Swapping residues in a nanobody against a gene transfer agent family protein

The target is a gene transfer agent family protein from Sphingomonadaceae.

Target sequence: MHTNPHQSRSAVLENVFVHDGYFRLALRIGELITLQEKTGVGPYVLANRIVHGEWRVTDITETVRLALIGGGMGEQQAYDLVTRAITPGNLMTYAGLAGEALFAAIMGVDDEQPEAIDGEGDEDPFPQTPVD

Starting nanobody, numbered sequentially along the chain: QVQLQESGGGLVQAGGSLRLSCKASGIPVNLPFTTWYRQAPGKERELVALISPSGTIYTVDSVKGRFTISRDNVQNTVYLEMNNLKPEDTAVYYCNAGELLTGENYWGQGTQVTVSS

Predicted complex (target, then binder):
């Protein structure tokens, strides 16, 4: 029972590359409620909308911004990072990340795979897989 | 262009195991979320498990600990290993892959899983 205490019910994504750094992403109940208000739908609908390519830009920017906040980043810092990071030309990357953060919050991340990707030939401890 | 083919379904006794495969043919534009859904008679299709482009795995509570999703990027195949099967797992299982930017969605034809007591 040697688990990371930060993986409680809020389901945390650790060491996520965003733009120029590595951050923790988490959507806690407070962030999920705010996201509901901003997107007009519940988190499960939003997650499915995103992963099926039906997202709006604000679905992505707000999910990532709030996930940074839930992971411990200050509100202004999260806003500034998202404004710089998410631009035309890279929306697919952040749509994927938004989907991951939402499903982590909704379903939890399975312990068997959270940081140990079954990539072949990647004995490197930190492949920085989320974005490369 | 991209086609998904499920296989591995069948009839199994409660407590048994099956491994479903979802093989993609063609060249996808982006590495997708690949999702297993199931649909029991008279019910809506429901999500069972998914794997993200980065390899992060998500499983619904009702099958957590019993079902495991995995991906082989060399063979373009996503697996669902189902253990300790129960009669309520009886359903047609579908895989789906969606391209995040284009909104293109690909569905397999489904594979029947029947769990008898």
């Amino acid at each position: 029972m040697h688990t990371n205490p930060h993986q409680s019910r809020s389901a945390v994504l650790e060491n996520v590359f965003v733009h120029d750094g590595y951050f923790r992403l988490a959507l806690r109940i407070g962030e999920l409620i705010t996201l509901q208000e901003k997107t007009g739908v519940g988190p499960y609908v939003l997650a499915n909308r995103i992963v099926h390519g039906e997202w709006r830009v604000t679905d992505i920017t707000e999910t990532v911004r709030l996930a940074l906040i839930g992971g411990g980043m200050g509100e202004q810092q999260a806003y500034d990072l998202v404004t710089r990071a998410i631009t035309p030309g890279n929306l697919m990357t952040y749509a994927g990340l938004a989907g991951e953060a939402l499903f982590a919050a909704i379903m939890g991340v399975d312990d068997e795979q959270p940081e140990a990707i079954d990539g072949e030939g990647d004995e490197d401890p930190f492949p920085q897989t989320p974005v490369d | 262009q991209v086609q998904l083919q499920e296989s591995g379904g069948g009839l199994v006794q409660a407590g048994g195991s099956l491994r479903l495969s979802c093989k993609a043919s063609g060249i996808p534009v982006n590495l997708p979320f690949t999702t297993w859904y199931r649909q029991a008679p008279g019910k809506e299709r429901e999500l069972v498990a998914l794997i993200s482009p980065s390899g992060t795995i998500y499983t619904v509570d009702s099958v957590k600990g019993r079902f495991t999703i995995s991906r082989d990027n060399v063979q373009n195949t996503v697996y669902l290993e189902m253990n300790n099967l129960k009669p309520e797992d009886t359903a047609v299982y579908y895989c789906n892959a969606g391209e995040l930017l284009t909104g293109e969605n690909y569905w397999g034809q489904g594979t029947q899983v029947t769990v008898s007591s």

Every structure and binding outcome here is a computed prediction, not a measurement.

Q: The starting binder has no reliable pose, so its CDR2 residue P53 has no known partners. Does P53→L gain or lose predicted affinity?

A: It loses predicted affinity. The pose remains uncertain, so contacts cannot explain why.

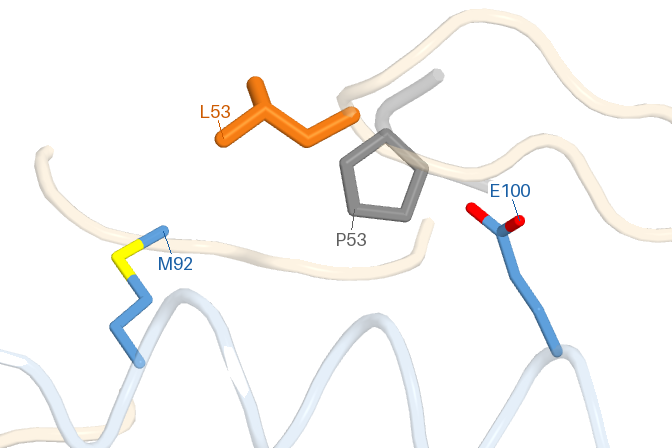
P53→L, with the old side chain gray, the new one orange, and target M92 and E100 blue. The close-ups each come from a single predicted structure, whose polar contacts are dashed; the text counts only contacts that most of the models share.

Q: What is your call on S52→T + S54→N + N105→P, in CDR2 and CDR3 of the same unplaced binder: keep, cut or indifferent?

A: Cut; predicted binding worsens. No dependable pose emerges, and no single swap can be blamed.

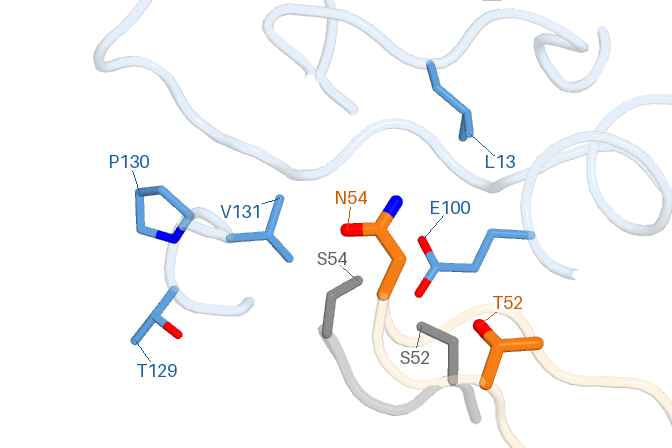
S52→T + S54→N, with target L13, E100, T129, P130 and V131.

Q: Is F33→W + L101→G + G103→D, in CDR1 and CDR3, a favourable change to the starting design?

A: No, it is predicted to be unfavourable. There are still no trustworthy contacts to interpret.

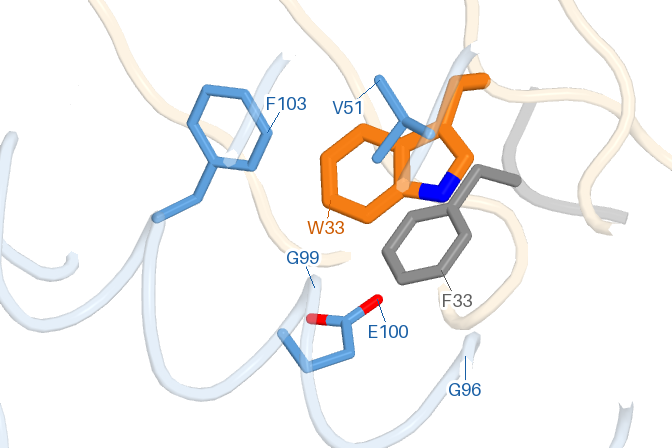
F33→W, with target V51, G96, G99, E100 and F103.

Q: I57→A shortens a CDR2 side chain whose partners are likewise unknown. How does predicted affinity change?

A: It rises, and this variant becomes the running best. The binder now takes a defined pose, with a backbone-to-backbone hydrogen bond between its A57 and target D110. Removing the branched isoleucine may let the two chains approach.

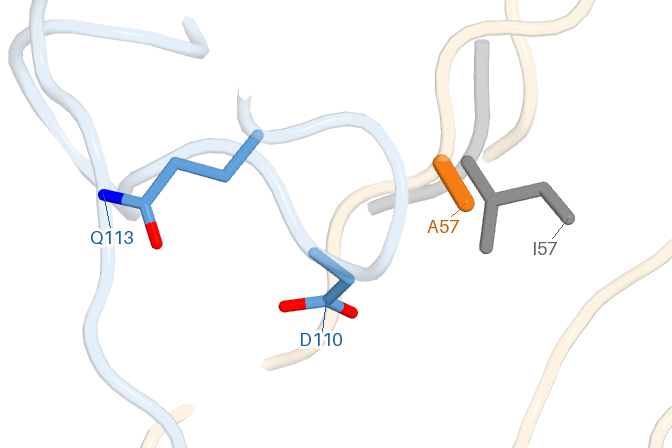
I57→A, with target D110 and Q113.

Q: In CDR3, N105 hydrogen-bonds to the backbone of target H52. Does the binder attach better after N105→Q?

A: No, it is predicted to attach about as before, and the swap is set aside. The longer glutamine rests against H52 instead. Hydrogen bonds from binder K64 to the target M107 backbone and from binder N96 to H52 also disappear, at little apparent cost.

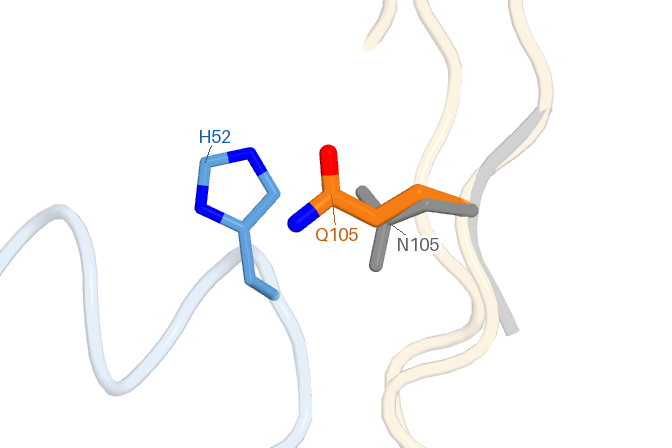
N105→Q, with target H52.

Q: P28, in CDR1, has no lasting contact with the target. Does P28→T gain or lose predicted affinity?

A: It loses predicted affinity. Threonine finds no partner either, so contacts do not explain this. Proline's rigidity may help shape the loop.

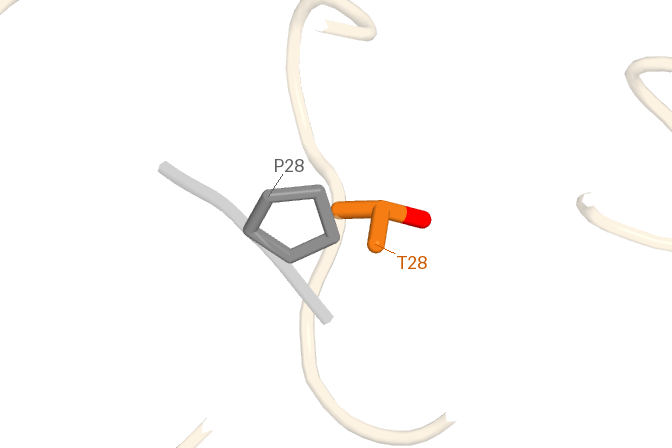
P28→T, with no target residue near enough to draw.

Q: Binder G103 grazes target H52 and G53, while binder N105 bonds to the H52 backbone. Keep, cut or indifferent for G103→S + N105→Q?

A: Keep; predicted binding improves, and both swaps join the running best. S103 also brushes target E54, and Q105 lies against H52 and hydrogen-bonds to it. Binder E99 gains a backbone bond with target G53, while binder K64 loses its bond to target M107. Since N105→Q alone is neutral, serine probably matters, by itself or together with glutamine.

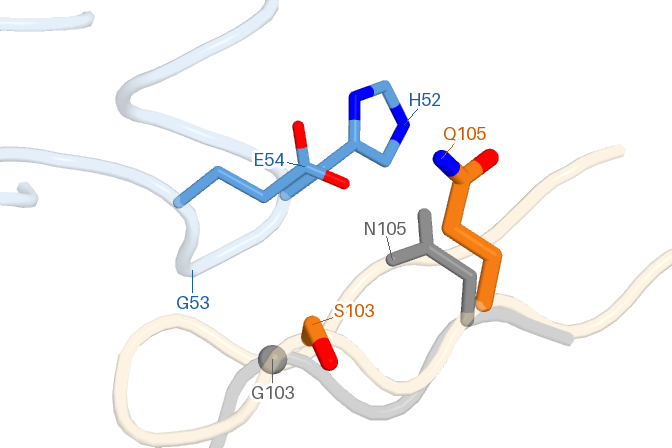
G103→S + N105→Q, with target H52, G53 and E54.

Q: In CDR2, Y58 lies against target E100, F103, A104, M107 and V109 and bonds to the E100 backbone. In CDR3, L100 touches target V51, M92 and A95, and its backbone bonds to target W55. Is Y58→F + L100→Q favourable?

A: It is predicted to be neutral, so neither swap is kept. F58 retains the packing without the hydrogen bond. Q100 still touches M92 and bonds to W55 and the backbones of target I50 and V51. The pose shifts, and binder S103 replaces E99 in bonding to target G53. Gains and losses may cancel.

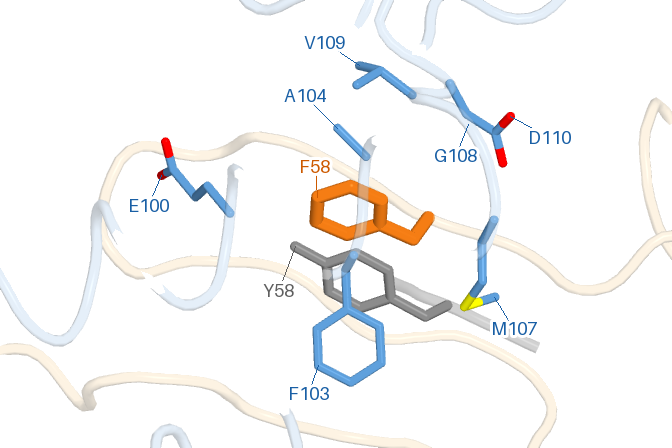
Y58→F, with target E100, F103, A104, M107 and V109.

Q: In CDR1, P32 has no steady partner. Binder A57 touches and backbone-bonds to target D110, and binder Y58 sits as just described. What does P32→L + A57→K + Y58→F do to predicted affinity?

A: It rises, and all three swaps enter the running best. L32 has no steady partner either, K57 keeps the D110 contacts, and F58 keeps its packing, though binder T59 stops resting on D110. Lysine may suit this acidic stretch of the target, although no salt bridge appears, and phenylalanine may suit its largely hydrophobic patch. This variant cannot apportion the credit.

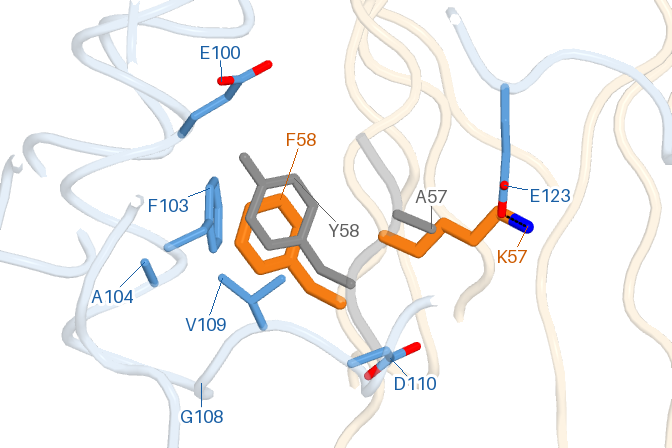
A57→K + Y58→F, with target E100, F103, A104, V109, D110 and E123.

Q: Binder T56 touches target V109, binder K57 holds target D110, and G98 in CDR3 skims target V51 and H52. Does the binder attach better after T56→V + K57→A + G98→P?

A: No, it is predicted to attach less well. V56 adds contact with target E100 and P98 presses on V51 and H52, but the pose moves. Backbone bonds to target D110, G53 and W55 vanish, which probably outweighs the added packing.

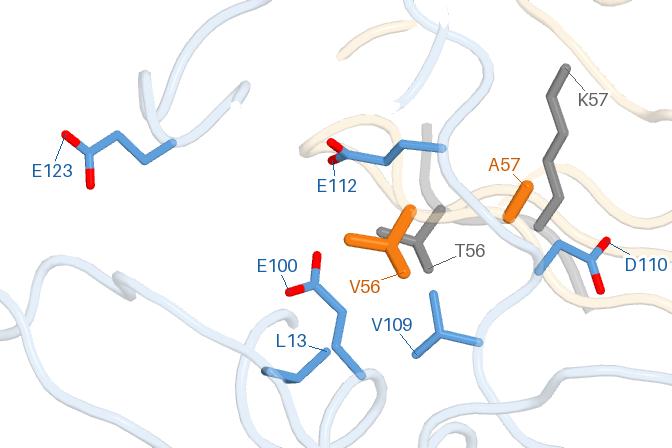
T56→V + K57→A, with target L13, E100, V109 and D110.

Q: Binder K57 pairs backbones with target D110, and L101 in CDR3 leans on target M92. Does K57→V + L101→I gain or lose predicted affinity?

A: It loses a great deal. I101 reaches target W55 as well as M92, but in the shifted pose both V57 and binder T59 lack their backbone bonds to D110. Valine branches next to the backbone, like the original isoleucine, which may suit position 57 poorly. Neither swap is isolated here, however.

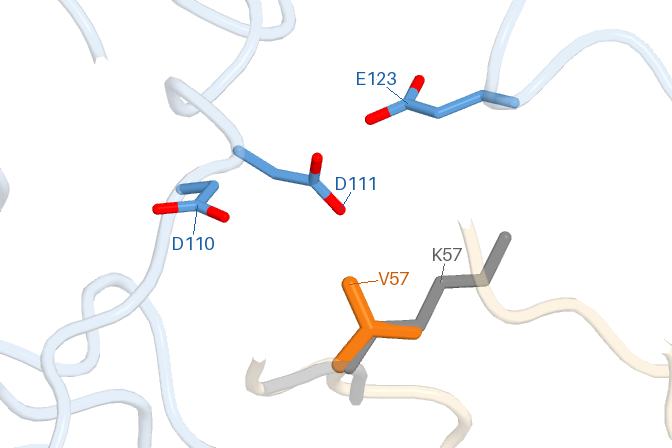
K57→V, with target D110, D111 and E123.

Q: Binder L100 touches target V51 and M92 and bonds through its backbone to target W55, while binder K57 holds target D110. Keep, cut or indifferent for K57→A + L100→Q?

A: Cut; predicted binding worsens sharply. The pose changes, A57 only grazes target G108, V109 and D110, and Q100 retains just M92. Binder F33 also leaves target E100. Loosening CDR2 and CDR3 together may explain the size of the drop.

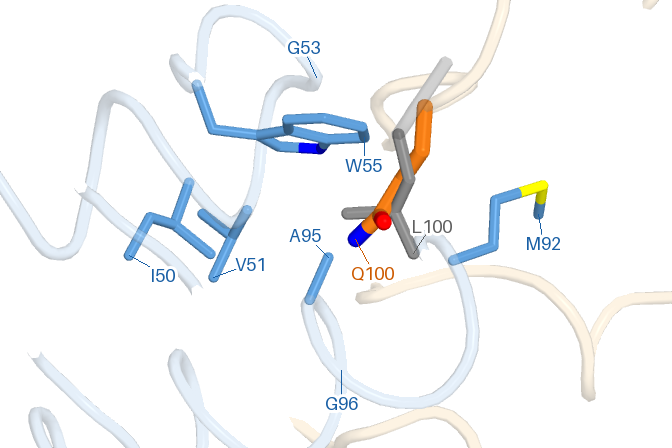
L100→Q, with target I50, V51, W55, M92 and A95.

Q: Is L100→Q favourable alone, replacing that same leucine on target V51 and M92 while binder K57 stays?

A: No, it is predicted to be unfavourable. Q100 bonds to target W55 and the I50 and V51 backbones, but stops packing against V51, and the shifted binder loses its E99 bond to target G53. Polar bonds seem a poor trade for hydrophobic packing here, a cost that Y58→F may mask in the earlier neutral pair. The loss is milder than with K57→A added, suggesting that lysine helps.

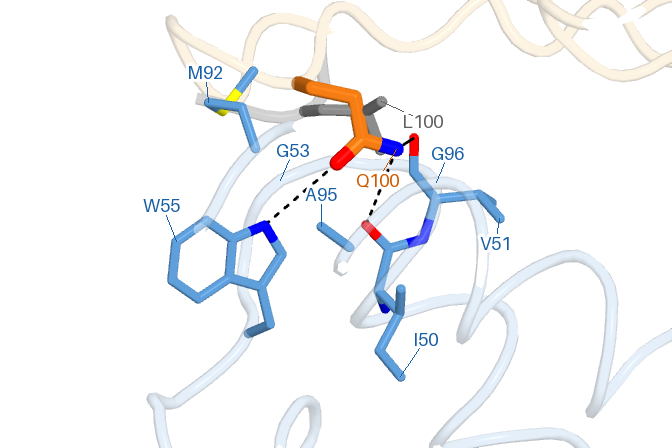
L100→Q, with target I50, V51, G53, W55 and M92.

Q: V29, in CDR1, makes no persistent contact with the target. How does predicted affinity respond to V29→P?

A: It falls. Proline makes no persistent contact either, yet the pose shifts, so the effect may come indirectly through loop shape.

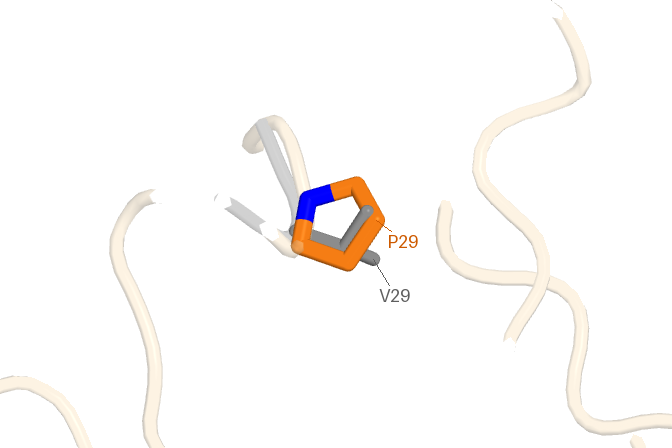
V29→P, with no target residue close enough to show.

Q: Binder G98 lightly touches target V51 and H52, and binder L100 meets target V51, W55 and M92. Does the binder attach better after G98→P + L100→Q?

A: No, modelled attachment weakens. P98 sits against V51 and H52, while Q100 keeps only M92. As the pose moves, binder L101 leaves M92 and binder E99 loses its bond to target G53. CDR3 appears to fit less well, though L100→Q is harmful alone and proline's share is unclear.

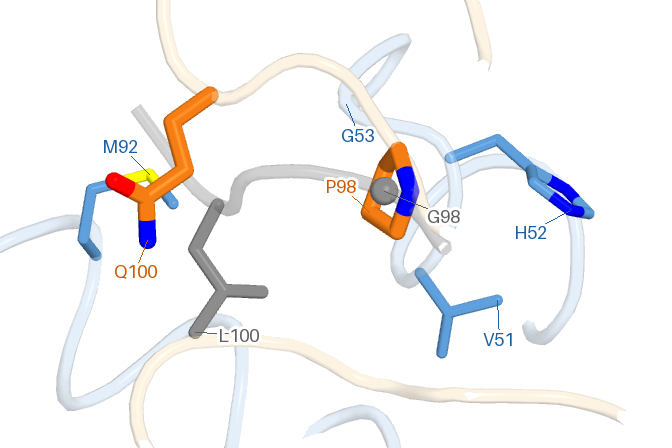
G98→P + L100→Q, with target V51, H52, G53 and M92.

Q: Binder T56 rests on target V109, and binder E99 shares a backbone hydrogen bond with target G53. Does T56→Y + E99→W gain or lose predicted affinity?

A: It gains predicted affinity, and both swaps are kept. Y56 spreads across target L13, E100, V109 and Q113, whereas W99 loses the bond and merely brushes target V51, H52 and G53. In the adjusted pose, binder S54 gains a backbone bond to E100, binder F58 leaves E100, and binder S103 settles against target E54. Tyrosine's broader packing is a plausible cause, but neither swap is tested alone.

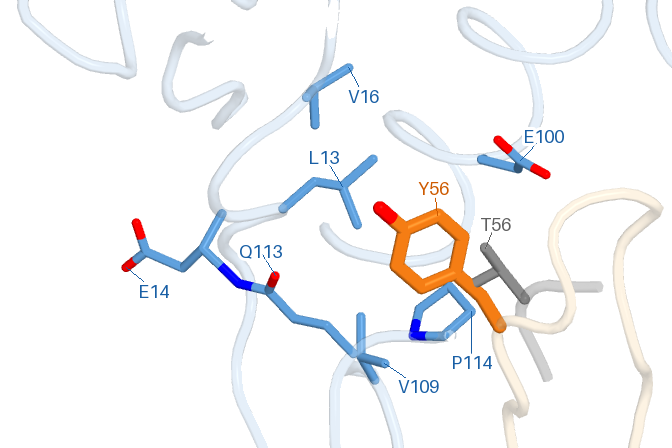
T56→Y, with target L13, E14, V16, E100, V109 and Q113.

This variant is the best overall, with a confidently modelled interface and far better predicted binding than the start. It carries P32→L + T56→Y + I57→K + Y58→F + E99→W + G103→S + N105→Q.

Final sequence: QVQLQESGGGLVQAGGSLRLSCKASGIPVNLLFTTWYRQAPGKERELVALISPSGYKFTVDSVKGRFTISRDNVQNTVYLEMNNLKPEDTAVYYCNAGWLLTSEQYWGQGTQVTVSS

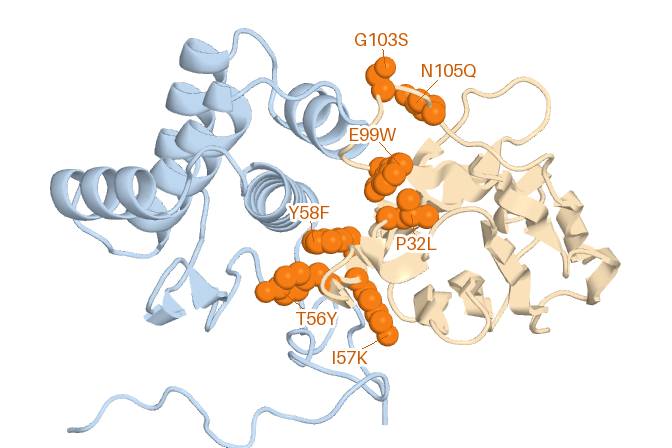
The final complex, with the target pale blue, the binder pale orange, and side chains that differ from the start as orange spheres.

Against this target, the predictions favour hydrophobic packing bordered by polar contacts. In CDR2, that means aromatic rings at 56 and 58, covering target L13, F103, A104, M107 and V109, and a residue at 57 that allows backbone pairing with target D110, preferably lysine. Unchanged binder residues support this: F33, L47 and L50 pack against the target's helices, S52 and S54 hydrogen-bond to target E100, T59 bonds to D110, and D61 and K64 form salt bridges with target R9 and D110, respectively.

In CDR3, the predictions favour leucines at 100 and 101 on the hydrophobic surface around target V51 and M92, with polar N96, S103 and Q105 beside target H52 and E54. They disfavour glutamine at binder position 100, despite the hydrogen bonds it can add, and probably isoleucine or valine at 57. They also warn against combinations that break the backbone bond to target D110, and against P28→T or V29→P in CDR1, where even residues without steady target contacts affect predicted binding.